Antibody Fv substitutions against a Serratia ATP-grasp domain-containing protein

The target was an ATP-grasp domain-containing protein from Serratia, whose residues appear here without a prefix: MNEKLGIPLKVWNGIEFGSYIEIAQEVQSKSDDTKRWIALYALQKMTEEMKNSVHSYDFIKKSKDFMYCVVDFEIPIRIIEFNDGFDVGDAVNLKYFTADTEDELVSIFKKEGINPELFVPPWRCDYPT

The starting Fv, numbered sequentially along its heavy (H:) and light (L:) chains, was: VH: QVQLVQSGAEVKKPGASVKVSCKASGYNLFFAYIEWVRQAPRQGLEWMGEIDFGDGSTRLNQKFKDRVTMTRDTSTSTVYMELSSLRSEDTAVYYCARSPYRFRIRYWGQGTLVTVSS VL: DIVMTQTPLSLSVTPGQPASISCRSSQSLENILGFIMTYWYLHKPGQPPQLLIYEADIRDSGVPDRFSGSGSGTDFTLKISRVEAEDVGVYYCMQLVQYPYTFGGGTKVEIK

Folding the sequences together gives this model.
Amino acid sequence: MNEKLGIPLKVWNGIEFGSYIEIAQEVQSKSDDTKRWIALYALQKMTEEMKNSVHSYDFIKKSKDFMYCVVDFEIPIRIIEFNDGFDVGDAVNLKYFTADTEDELVSIFKKEGINPELFVPPWRCDYPT
Amino acid sequence: QVQLVQSGAEVKKPGASVKVSCKASGYNLFFAYIEWVRQAPRQGLEWMGEIDFGDGSTRLNQKFKDRVTMTRDTSTSTVYMELSSLRSEDTAVYYCARSPYRFRIRYWGQGTLVTVSS
Amino acid sequence: DIVMTQTPLSLSVTPGQPASISCRSSQSLENILGFIMTYWYLHKPGQPPQLLIYEADIRDSGVPDRFSGSGSGTDFTLKISRVEAEDVGVYYCMQLVQYPYTFGGGTKVEIK
């Protein structure tokens, strides 16, 4: 366990080594017709080219000067079931939070009711990438 | 249904080159790696290399590194694998496959048959 | 290069009976992060390979629960609890620990 963040150390080490840039969890959706994810992006691990690309998500572009971004969003199940693919661009009810320090991340986790022990690498929860 | 669409079958003579395209749709590719895998007739699967769609960097199987070039075009969400100095043993079905962060190669193109014959 | 050795080379199975495929690697398949980077694929004629199991024992989404993976270190097993006609094809193990990525030689499964 990362002692300050409460994230499993094995999962957090992947961020530190640059093996992936975001970690995520699938959480209970507020609606029967959506699936919901919470993700933590280590923005400092992204190149300026990646952050500023026209293909980059709006919340990344708007968060580019911060160290971290936490995003909470839903995707309609109809899009998941009937499309050839989907990504965060298909999200509804998206909200995001920025942080520059681990203490700020912990505050976001507490305020938003996010359990950091549940973070996994994105492929472990079918995170839309 | 298929989220990776490859270019069509090709017939080539020994010594020529082939360039196979692989177009991804419906996904943001910034965090994706595209793997290239081939299967020659009556043979197993063989990994040829990968390209990081985000920055264009590549890792090539040393067996092919002098003959294989992998590139990507961000504007069309397409990757290319070019194999030069073709030999008859390069006759194979060539697949592209998508792997987020090299941890789960899940989505495969339909395959491209390349036939090398005199 | 990491050598992946599959046994048996082929299986002929009565429908409804179990099948077991072994994969042995020339070195540990645990990566620096502690993930076990072993994968199982089914390759049916005329189709691209299908991922069944990732990280040695995690079933991919949509894969029937009659498929299970196990193992650690250098010894890995894919089991099919009850073989069905749709399971016919060639099974491959694969490692993603180090370049070049390598596959096992394949195990052909057919119904007798």

All structures and binding outcomes described here came from a structure prediction model, not from measurement.

The first mutant, L:G34T, ranked far lower than the starting design, which remained the parent. The glycine in CDR-L1 had made a backbone hydrogen bond to target K10. With threonine, the model could not place the antibody reliably, so there were no new contacts to inspect. Glycine fits tight spaces and adopts backbone angles that a branched residue resists, and either property may have mattered here.

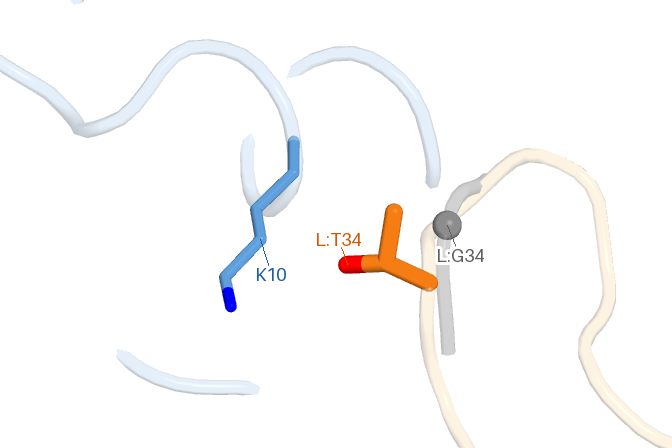
L:G34T is shown beside target K10, with the old residue in gray, the new one in orange and the target in blue. Throughout, dashed lines are the polar contacts of just the one model drawn; some don't hold up in repeat predictions, and the text doesn't count them.

H:Y101R+L:F35Q was a much poorer predicted binder than the parent. In CDR-H3, H:Y101 had rested against Y20, E22 and P122 and hydrogen-bonded to E22, while L:F35 in CDR-L1 had lain on K10 and P121. The mutant gave no dependable binding geometry. Arginine might in principle have paired with E22, but exchanging two rings for flexible polar side chains probably sacrificed too much packing. Neither substitution could be blamed separately.

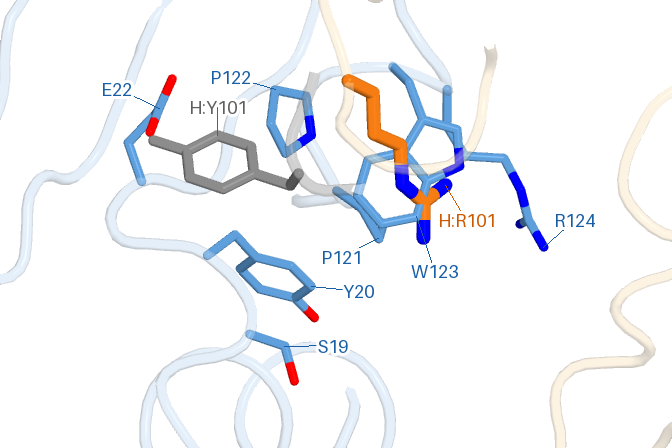
H:Y101R, laid onto the parent's pose, is shown with target S19, Y20, E22 and P121 to R124.

L:L33I ranked about level with the parent and was not kept. Isoleucine touched N13, G14 and F17, just as leucine had, although a separate contact between framework H:Q3 and D84 disappeared. This helical patch seemed to accept either aliphatic shape from CDR-L1.

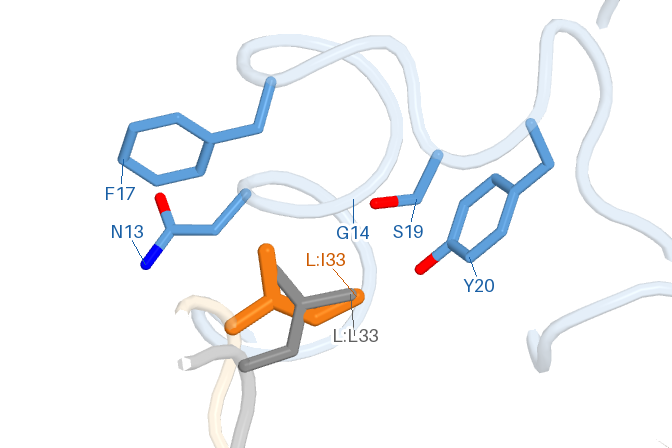
L:L33I is shown with target N13, G14, F17, S19 and Y20.

H:G54F ranked higher and became the new parent. This CDR-H2 glycine had made no consistent contact with the target, whereas phenylalanine reached E49 and M50. Methionine and the hydrocarbon portion of glutamate both offer surface for a ring to cover, which plausibly explained the gain. The interface also shifted elsewhere. H:Y101 gained packing on W123 and lost it on E22, L:S61 formed a hydrogen bond to D126, and the contacts of H:Q3 with D84 and H:F31 with M46 were lost.

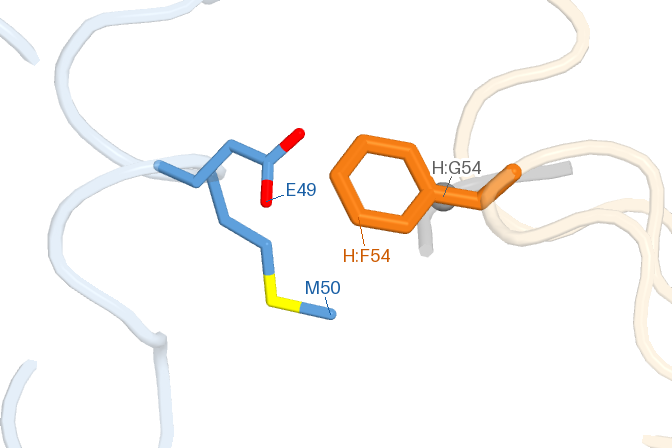
H:G54F is shown with target E49 and M50.

H:F103Y+L:G34L ranked far below this parent. H:F103 in CDR-H3 had packed against S19 and W123, and L:G34 had supplied its backbone bond to K10, but the mutant complex was too uncertain to interpret. Since threonine at L:34 had produced a similar result alone, loss of the glycine was the likelier cause. The effect of the added hydroxyl at H:103 remained unknown.

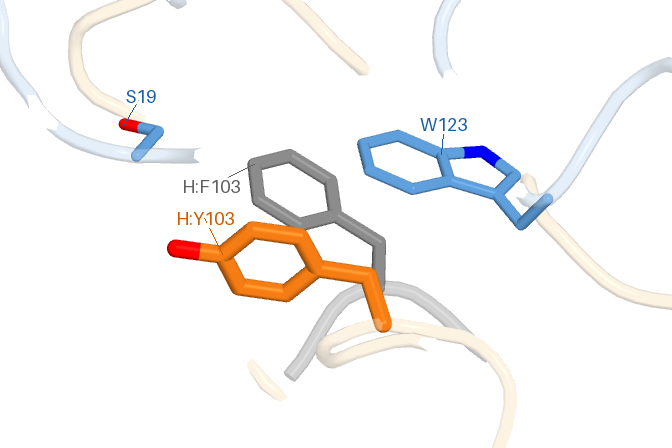
H:F103Y is shown with target S19 and W123.

H:R104L was a better predicted binder and was carried forward. The CDR-H3 arginine had packed on W123, hydrogen-bonded to its backbone and formed a salt bridge with D126. Leucine kept only the packing, but nearby H:R106 took up a hydrogen bond to the W123 backbone. L:F35 also lost a contact with R124. Leucine may have covered the tryptophan without the cost of partly burying a charge, and H:R106, a partner of D126 in the starting design, may have made a second arginine unnecessary.

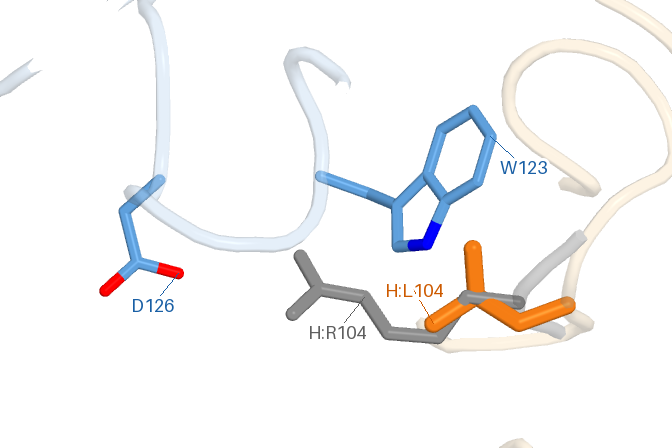
H:R104L is shown with target W123 and D126.

With L:E55R, the design ranked far lower. The CDR-L2 glutamate had formed a hydrogen bond with W123 and a salt bridge with R124, and no trustworthy pose emerged after its replacement. Reversing the charge would be expected to remove both interactions and bring two positive side chains together, so repulsion was a reasonable explanation. The glutamate stayed.

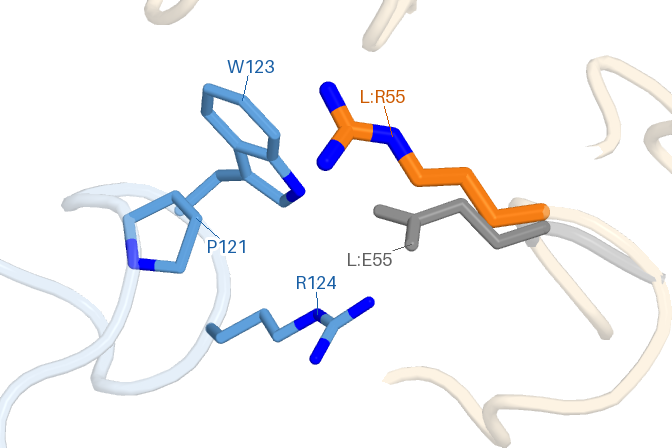
L:E55R, laid onto the parent's pose, is shown with target P121, W123 and R124.

H:N28S left the ranking essentially unchanged and was not adopted. The CDR-H1 asparagine had only grazed H55, Y57, D87 and T129. Serine settled against T129, with a hydrogen bond between the two backbones. That bond brought no evident benefit, perhaps because water could satisfy these loop groups equally well.

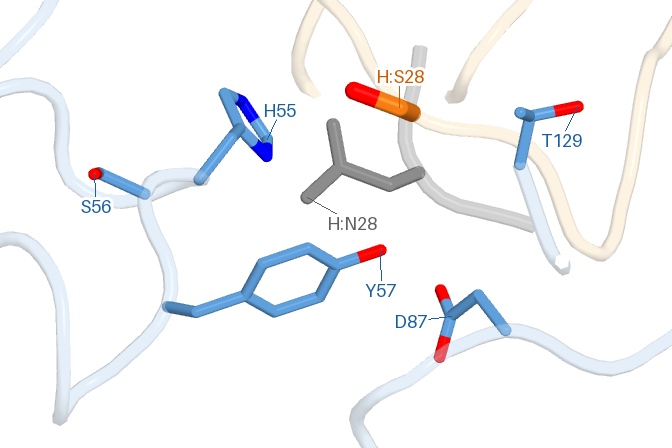
H:N28S is shown with target H55, S56, Y57, D87 and T129.

L:I58Y ranked above the parent and replaced it. Isoleucine in CDR-L2 had already leaned on R124, and tyrosine preserved that contact while adding a hydrogen bond to the same residue. Elsewhere, H:N28 gained packing against T129. Tyrosine probably suited the arginine because it offered both a flat surface to lie against and a polar group.

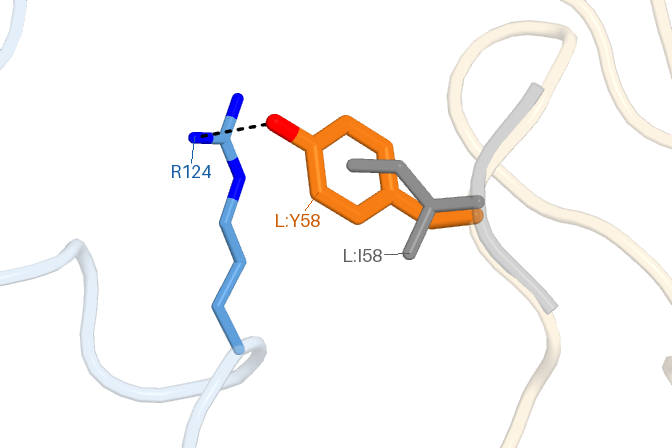
L:I58Y is shown with target R124.

L:F35W was a poorer predicted binder and was set aside. Tryptophan retained the contacts of phenylalanine with K10 and P121 and also reached Y20 and W123, so the contacts alone did not explain the decline. The larger ring may have crowded a region that CDR-H3 also used. Touching more of the target did not guarantee a higher rank.

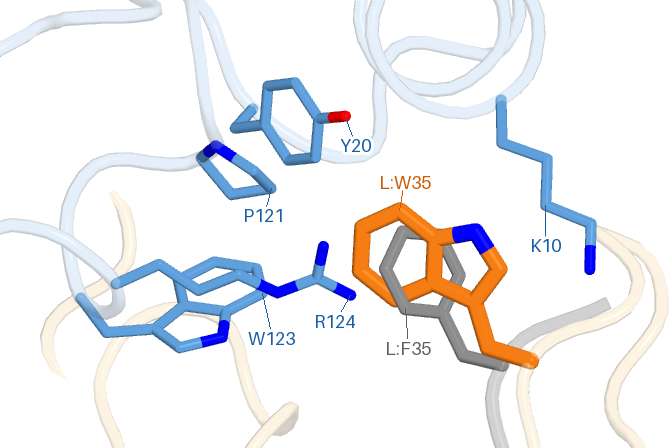
L:F35W is shown with target K10, Y20, P121, W123 and R124.

H:F30W ranked much like the parent, which was retained. Phenylalanine at this CDR-H1 position had contacted M46, M50, S53 and S56. Tryptophan gave up S53 and added I21 and I60. This largely hydrophobic patch apparently had room for a bigger ring but did not reward it.

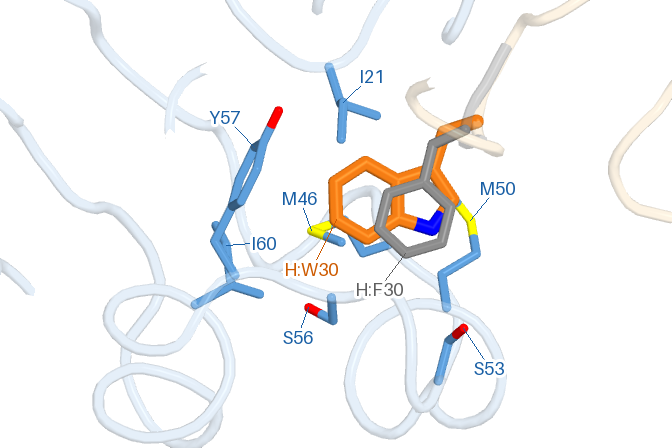
H:F30W is shown with target I21, M46, M50, S53, S56, Y57 and I60.

H:F30I+H:F31G ranked higher, and both substitutions passed into the parent. Isoleucine at H:30 kept M50, left M46, S53 and S56, and picked up I21. H:F31 had packed on Y20 and I21, whereas glycine made no lasting contact, and H:N28 lost its packing on T129. The reduced contacts did not account for the gain. A smaller, more flexible loop may have seated more easily, but neither substitution was tested alone.

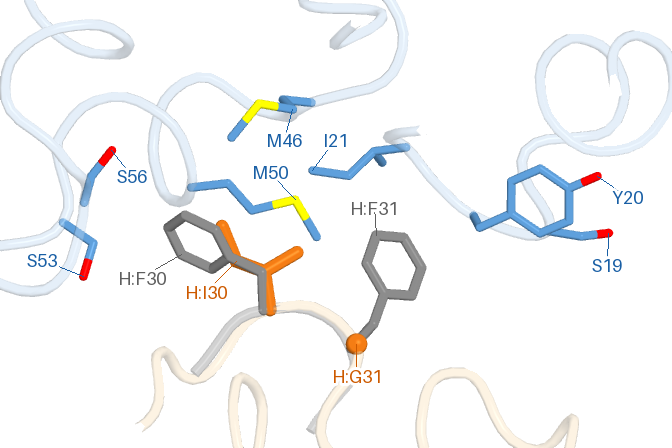
H:F30I+H:F31G is shown with target S19, Y20, I21, M46, M50, S53 and S56.

H:Y27H made no appreciable difference to the rank and was not kept. Tyrosine in CDR-H1 had merely brushed D87, while histidine hydrogen-bonded to it through the backbone. H:Q1 also gained a bond between its backbone and that of F86. Neither bond used the new side chain, suggesting that the choice of ring mattered little.

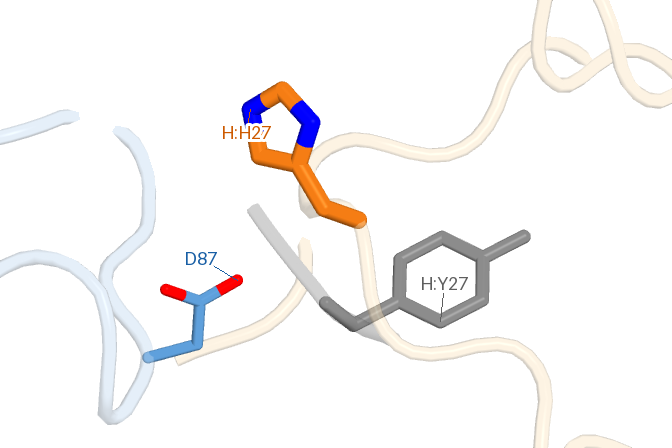
H:Y27H is shown with target D87, with the parent laid onto the mutant's pose.

H:N28S, tried on the updated parent, again ranked about the same. This time asparagine had been resting on Y57, and serine exchanged that contact for the backbone hydrogen bond with T129. The two arrangements seemed roughly equivalent, and asparagine stayed.

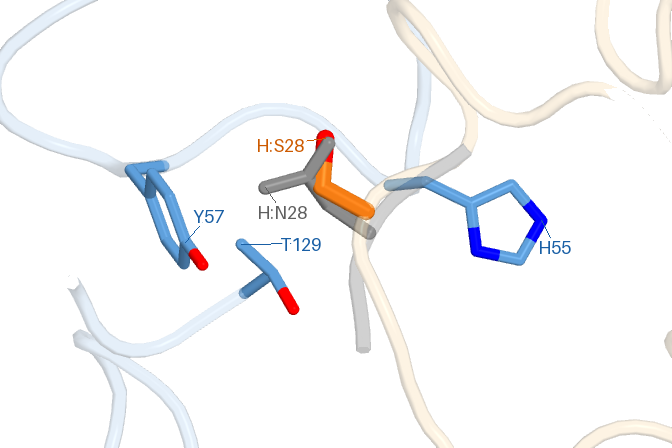
H:N28S is shown with target H55, Y57 and T129.

H:F103I+L:F35Y was a far poorer predicted binder. H:F103 had spanned S19, Y20 and W123, but isoleucine reached only W123. Tyrosine at L:35 kept K10, lost P121 and formed a hydrogen bond to Y20. The new bond apparently could not make up for the packing lost, although the share of each substitution was unresolved. Both phenylalanines were retained.

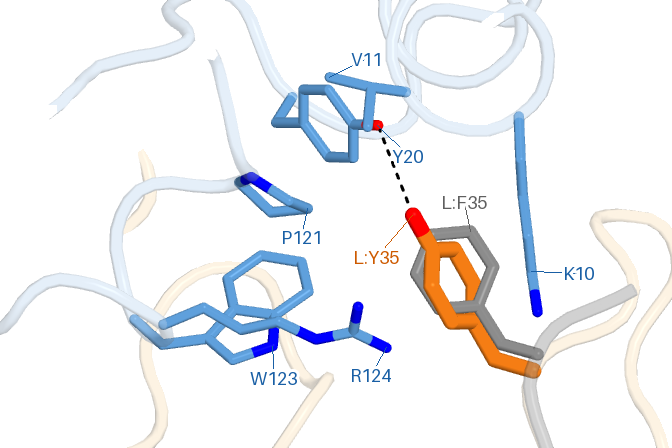
L:F35Y is shown with target K10, V11, Y20, P121, W123 and R124.

L:Y58H ranked on a par with the parent and did not displace it. Histidine still lay against R124 but lacked the hydrogen bond made by tyrosine. This suggested that the earlier gain over isoleucine owed more to a flat ring beside the arginine than to the hydroxyl.

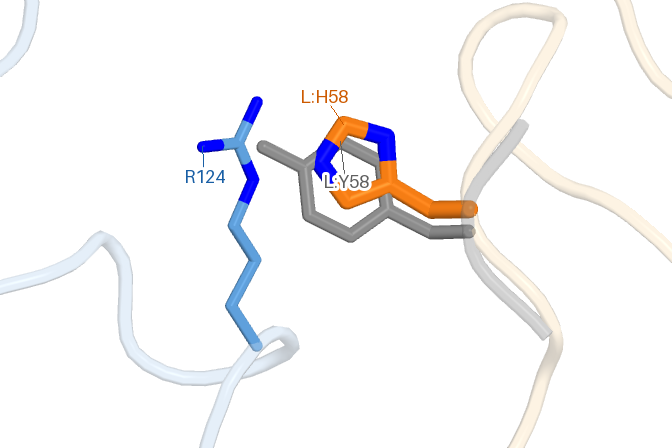
L:Y58H is shown with target R124.

H:Y101L+H:L104I ranked lower and was not carried forward. Leucine at H:101 still touched Y20, P122 and W123 but lost both the packing and the hydrogen bond with E22. Isoleucine at H:104 contacted W123 as leucine had, and H:I30 lost I21. The missing E22 interactions offered the simplest explanation, though a cost from the altered branching at H:104 could not be excluded.

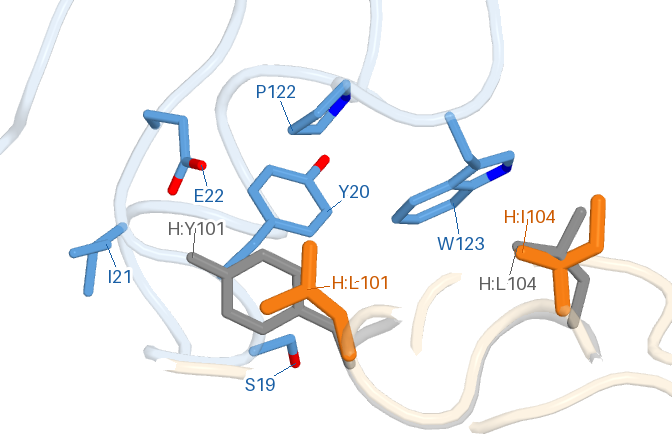
H:Y101L+H:L104I is shown with target S19, Y20, I21, E22, P122 and W123.

The best design overall carried H:F30I+H:F31G+H:G54F+H:R104L+L:I58Y. It ranked far higher than the starting design, and its interface was predicted with confidence. Its sequence was: VH: QVQLVQSGAEVKKPGASVKVSCKASGYNLIGAYIEWVRQAPRQGLEWMGEIDFFDGSTRLNQKFKDRVTMTRDTSTSTVYMELSSLRSEDTAVYYCARSPYRFLIRYWGQGTLVTVSS VL: DIVMTQTPLSLSVTPGQPASISCRSSQSLENILGFIMTYWYLHKPGQPPQLLIYEADYRDSGVPDRFSGSGSGTDFTLKISRVEAEDVGVYYCMQLVQYPYTFGGGTKVEIK

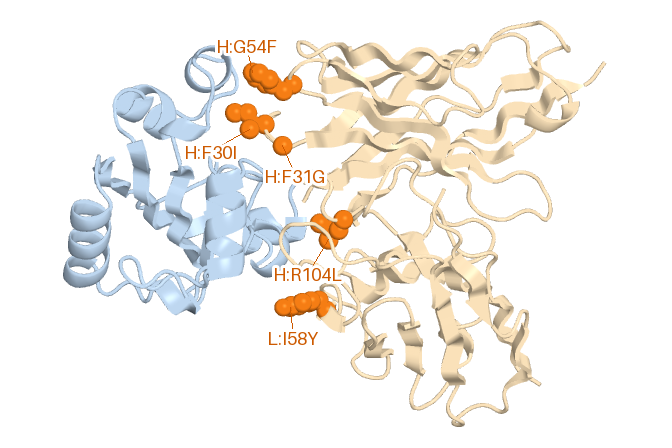
The whole final complex is shown with the target in pale blue, the binder in pale orange and the side chains that differ from the start as orange spheres.

Taken together, the predictions favored a binder that surrounded target P121 to R124 and the neighboring S19 to E22 with rings and a few well-placed polar groups. In CDR-H3, that meant tyrosine at H:101 to reach E22, phenylalanine at H:103 across Y20 and W123, and leucine rather than arginine at H:104, with H:R106 pairing with D126. On the light chain, they favored glycine at L:34 by K10, phenylalanine at L:35 on P121, and both an acid at L:55 and a flat ring at L:58 for R124. Leucine or isoleucine served at L:33 against F17. Around M50, they preferred phenylalanine at H:54, along with isoleucine at H:30 paired with glycine at H:31.

The predictions disfavored a side chain at L:34, a positive charge at L:55, tryptophan at L:35, and the combinations that removed the ring from H:101 or H:103. Extra backbone hydrogen bonds at H:27 and H:28, like extra bulk at H:30, brought no predicted advantage.